Student: The target is a bacterial transcriptional regulator, or possibly one domain of it: MPTISMFYGILVLMFYRDNRRHHLPHIHVRYQGVEAAIAIDDGRIFDGELPPKQLKMVQAWIEIHKEELMVDWELAVNGEDPFRIAPLQ

The starting nanobody, numbered sequentially like the target, is: QLQLVESGGGLVQAGGSMRLSCAASRNFIVNYMGWHRQAPGKQRELVAKIYKDRTAYADSVKGRFTISRDNTKNTVYLQMNSLKVEDTAVYYCAAILKSDLQMYWGQGTQVTVSS

How does it sit?

Tutor: It covers an acidic helical stretch and the following loop. Binder N31, Y51 and K98 bond to target E67, and binder R54 pairs with target E68. Binder Y32, I96 and L101 share the target's hydrophobic M70, V71, L75 and F83. All structures and binding changes here come from a model's predictions, not from measurement.

Student: What happens with N31H, I96F and M103K?

Tutor: Predicted affinity falls. The original residues touch target E67, V71 and E74, but this design cannot be placed reliably, so contacts offer no explanation.

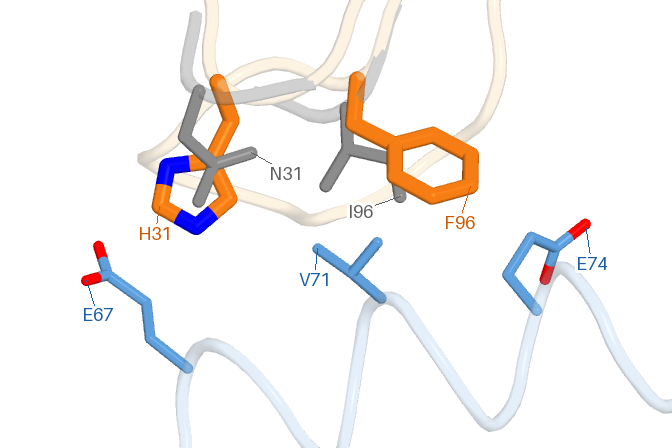
N31H and I96F near target E67, V71 and E74, with old side chains gray, new ones orange and target residues blue. Only one of the repeated predictions is pictured each time, with dashes for its possible hydrogen bonds; the text follows the consensus of the predictions, so the two can differ.

Student: And Y32G, Y51S and M103Y?

Tutor: That design ranks far lower, with no trustworthy pose. Both original tyrosines lie against target V71 and F83, so shrinking them plausibly leaves that surface uncovered.

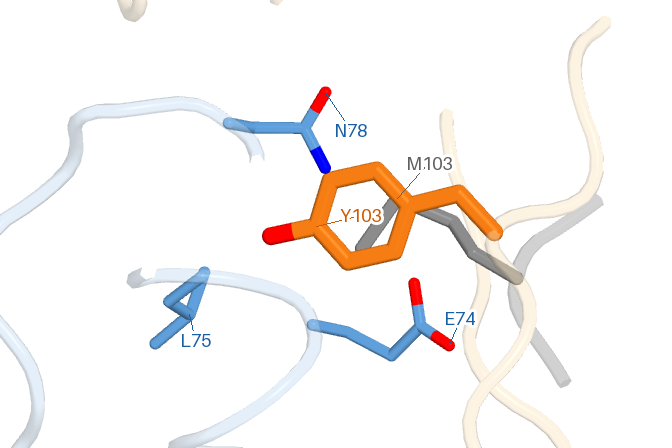
M103Y laid onto the earlier pose, near target E74, L75 and N78.

Student: What about I96F alone?

Tutor: Predicted affinity rises, making this the best design so far. In CDR3, isoleucine reaches target V71 and E74; the larger ring adds E67 and M70, probably filling spare room along the helix.

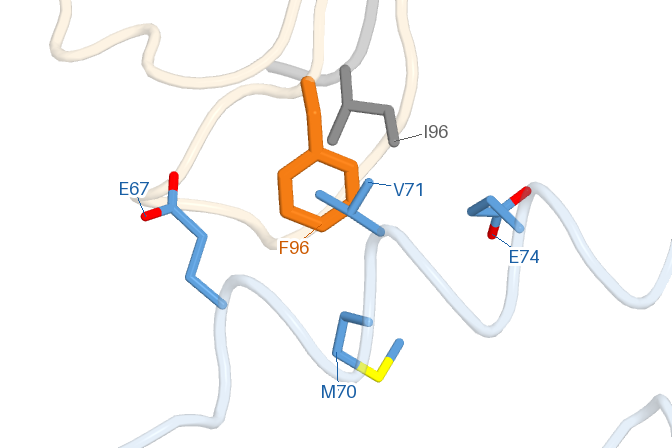
I96F beside target E67, M70, V71 and E74.

Student: From there, what do F28A, F96I and K98R do?

Tutor: The calculation disfavors them. Binder R98 forms a salt bridge with target E67, but position 96 trades E67 and M70 for L75. Position 28 has no steady contact either way.

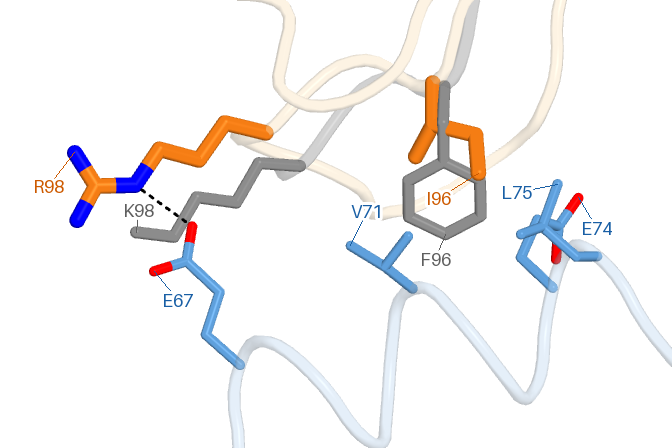
F96I and K98R near target E67, V71, E74 and L75, with the old binder laid onto the new pose.

Student: How about R54W, F96G and L101D?

Tutor: Predicted affinity falls sharply, and the pose is uncertain. Likely costs include losing the salt bridge to target E68, removing the ring, and putting a charge where leucine met target M70.

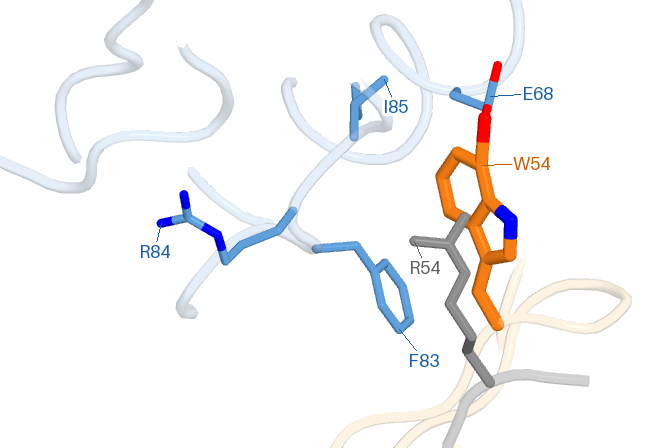
R54W near target E68, F83, R84 and I85.

Student: And R54S, L97P and K98R?

Tutor: They are predicted to be very harmful. Serine loses the bonds to target E68 and the R84 backbone, while position 98 still touches E67. Proline makes no steady contact, though it might distort CDR3.

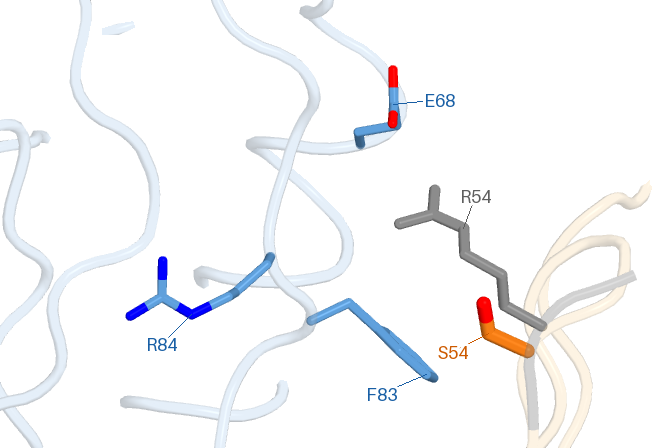
R54S near target E68, F83 and R84.

Student: What of N31H, K49T and R54D?

Tutor: This ranks far lower, without a dependable pose. The replaced residues bond to target E67, E68 and the loop backbone, and aspartate may be repelled by this acidic surface.

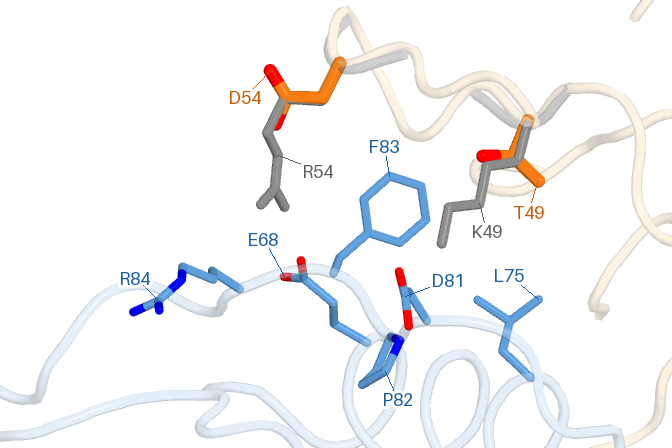
K49T and R54D laid onto the earlier pose, near target E68, D81, F83 and R84.

Student: Suppose the substitutions are Y51H, R54H and F96V?

Tutor: Predicted affinity falls. Both histidines touch target F83, but the bonds these positions made to E67, E68 and R84 disappear. Valine reaches only target E74.

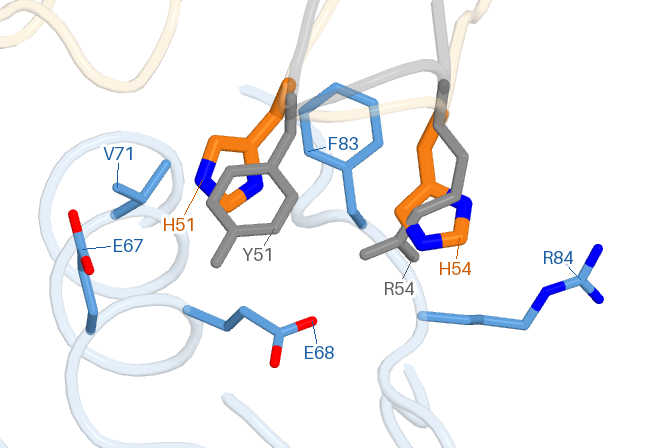
Y51H and R54H near target E67, E68, V71, F83 and R84.

Student: What about R54Q, F96I and L101F?

Tutor: This ranks higher and becomes the best design so far. Binder F101 spans target E67, M70 and V71, where leucine met only M70, and binder I96 covers V71, E74 and L75. The new ring seems to take over the old one's job. Glutamine gives up the salt bridge to target E68, but keeps the R84 backbone bond and touches F83.

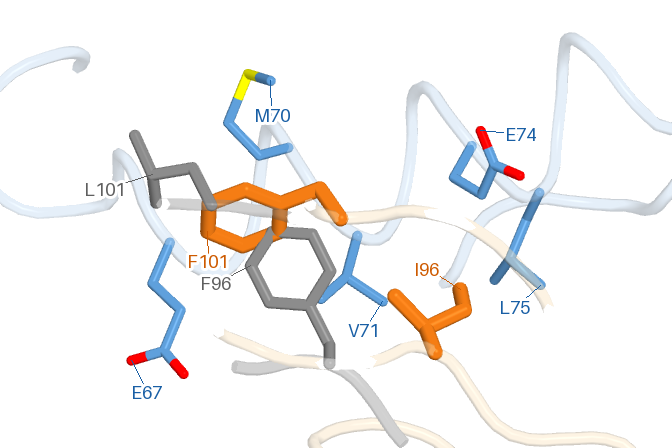
F96I and L101F beside target E67, M70, V71, E74 and L75.

Student: On that design, how do Y32N, K49N and Y51L fare?

Tutor: They are disfavored, and the binder shifts. Leucine preserves the packing at 51, but the shorter asparagines contact the target's helix and let go of loop residues E80, D81 and F83.

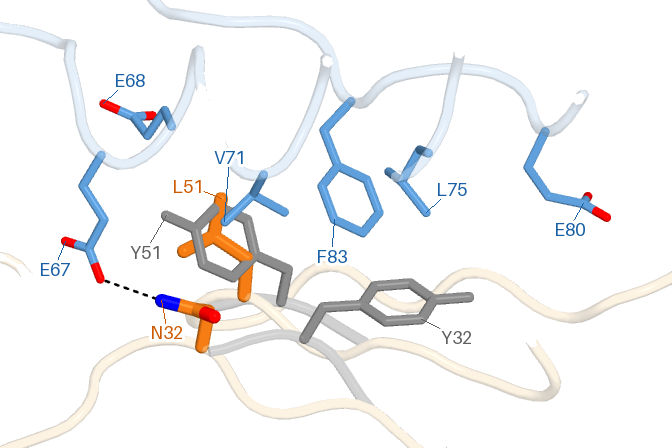
Y51L and Y32N near target E67, E68, V71, L75, E80 and F83.

Student: And Q54Y, F101I and Q102K?

Tutor: The design ranks lower. Tyrosine loses the bond to the target's R84 backbone, and isoleucine retains only M70. Position 102 merely grazes target E74, before and after.

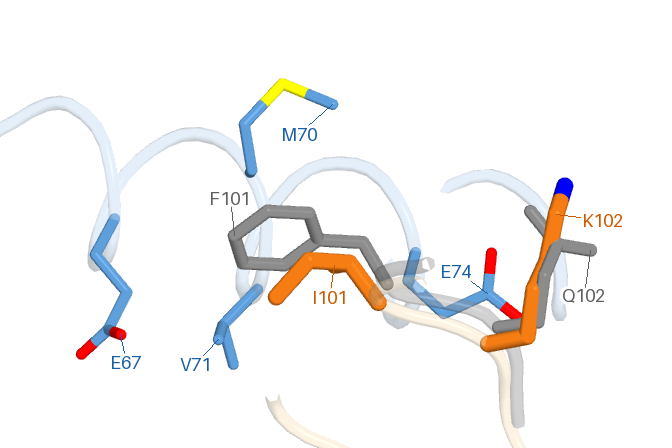
F101I and Q102K near target E67, M70, V71 and E74.

Student: What do K52H, I96F and Q102F give?

Tutor: Predicted affinity falls steeply. Histidine loses the salt bridge to target E68, binder F102 finds no steady partner, and the pose moves. Binder F96 now touches target E67, M70 and V71, the patch binder F101 covered, so the rings may compete.

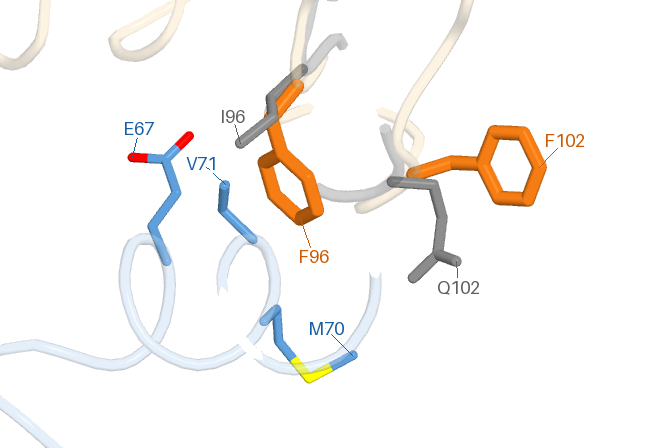
I96F and Q102F near target E67, M70 and V71, with the old binder laid onto the new pose.

Student: How about N31T, K52R and I96V?

Tutor: The calculation favors them, giving a new best design so far. Arginine's broad charged group bridges target E67 and E68, where lysine paired only with E68. Threonine keeps the packing at 31 without the hydrogen bond, and valine touches only target E74. Binder K49 also gains a salt bridge to target E80. Better charge pairing may explain the gain, though no substitution is isolated.

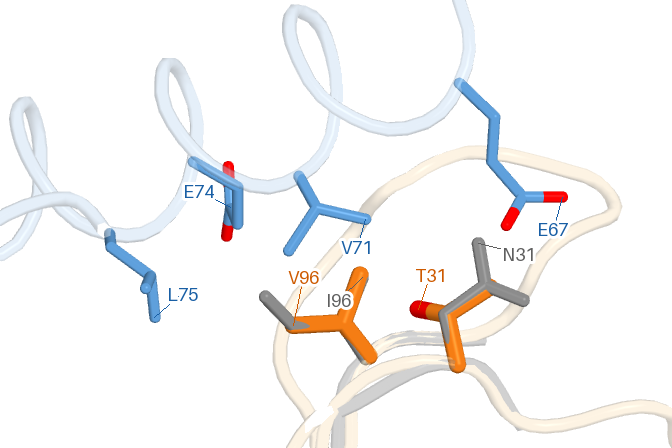
N31T and I96V near target E67, V71, E74 and L75.

Student: What does F101L alone do to that design?

Tutor: It is predicted to be very harmful. Leucine holds target M70 but loses E67 and V71, and binder Y32 and K49 lose their bonds to target E80. The ring apparently steadies the wider interface.

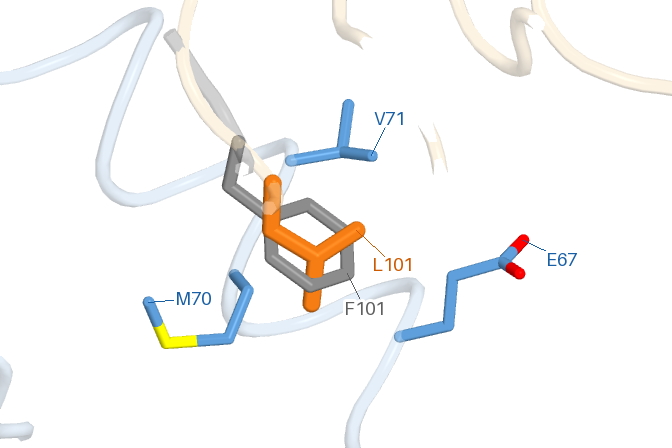
F101L beside target E67, M70 and V71.

Student: And Y32H, K49M and Q54E?

Tutor: That ranks far lower. The binder shifts, and all three positions lose hold of the target's loop. Removing a positive charge and adding a negative one probably suits this acidic site poorly.

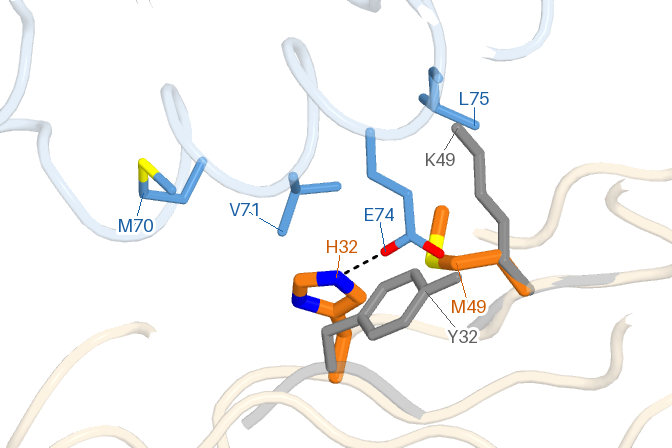
K49M and Y32H near target M70, V71, E74 and L75, with the old binder laid onto the new pose.

Student: What about Q54R, K98G and F101L?

Tutor: They are strongly disfavored. Arginine regains the salt bridge to target E68, but glycine loses the one to E67, and leucine reaches only M70. F101L could account for much of this.

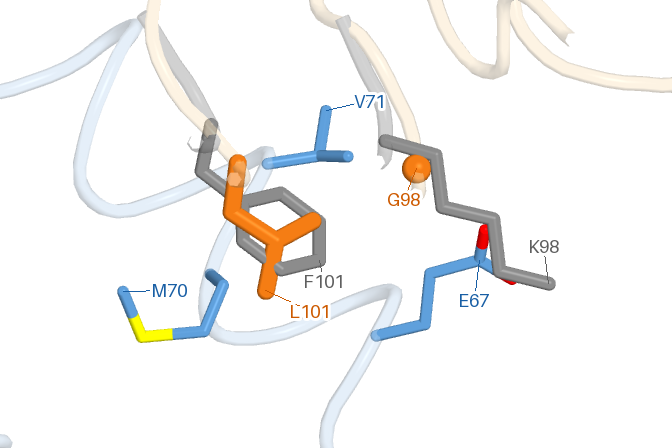
F101L and K98G near target E67, M70 and V71.

Student: And T31L, R52K and F101L?

Tutor: Predicted affinity falls. Position 31 keeps its contacts, lysine only brushes target E67 and E68, and position 101 retains just M70. The contacts don't clearly explain why the drop is milder than with F101L alone.

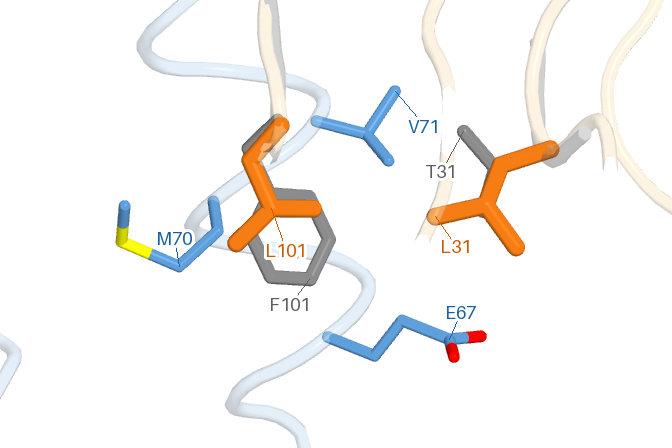
F101L and T31L near target E67, M70 and V71.

Student: What happens with I50Y, Y51M and F101G?

Tutor: The design ranks far lower. Glycine all but abandons the target's helix, and methionine keeps the packing at 51 but loses the hydrogen bond to target E67. Position 50 hardly meets the target either way.

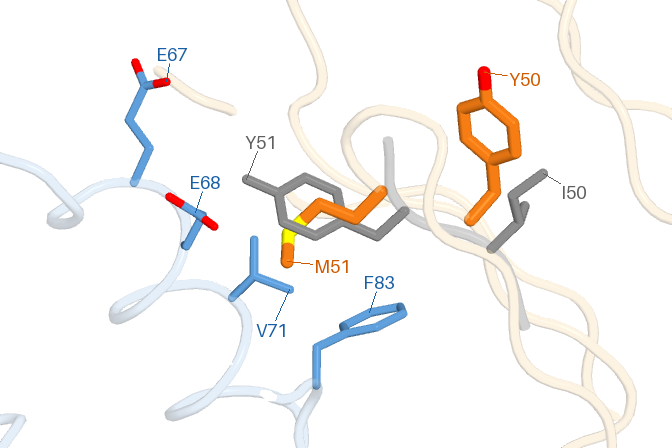
Y51M and I50Y near target E67, E68, V71 and F83.

Student: Which design ranks highest overall?

Tutor: The one carrying N31T, K52R, R54Q, I96V and L101F, with a confidently modelled interface and predicted affinity far above the start: QLQLVESGGGLVQAGGSMRLSCAASRNFIVTYMGWHRQAPGKQRELVAKIYRDQTAYADSVKGRFTISRDNTKNTVYLQMNSLKVEDTAVYYCAAVLKSDFQMYWGQGTQVTVSS

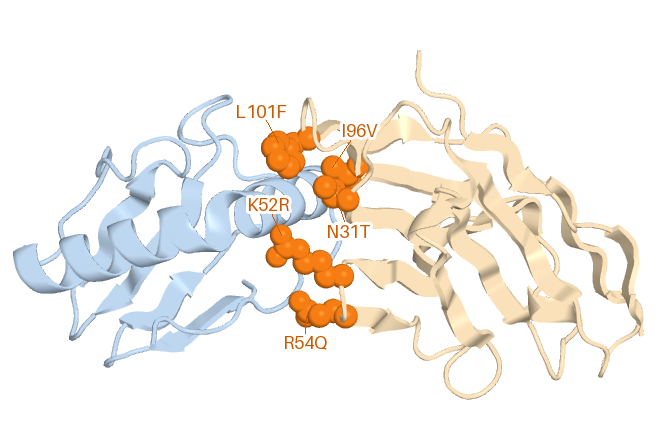
The whole final complex, target pale blue and binder pale orange, with side chains that differ from the start as orange spheres.

Student: So what does this target want from a binder?

Tutor: The predictions favor one CDR3 aromatic ring against target E67, M70 and V71, best supplied by F101 with a smaller valine or isoleucine at 96. Around it, they favor positive side chains: binder R52 and K98 at the target's E67 and E68 patch, and binder K49 at target E80. They also favor tyrosines at 32 and 51, combining hydrogen bonds with packing on target F83, and glutamine or arginine at 54 to reach the target's R84 backbone.

They disfavor shrinking F101, placing rings at both 96 and 101, and adding acidic residues to the interface. Only the benefit of a ring rests on single substitutions; the rest is inferred from combinations.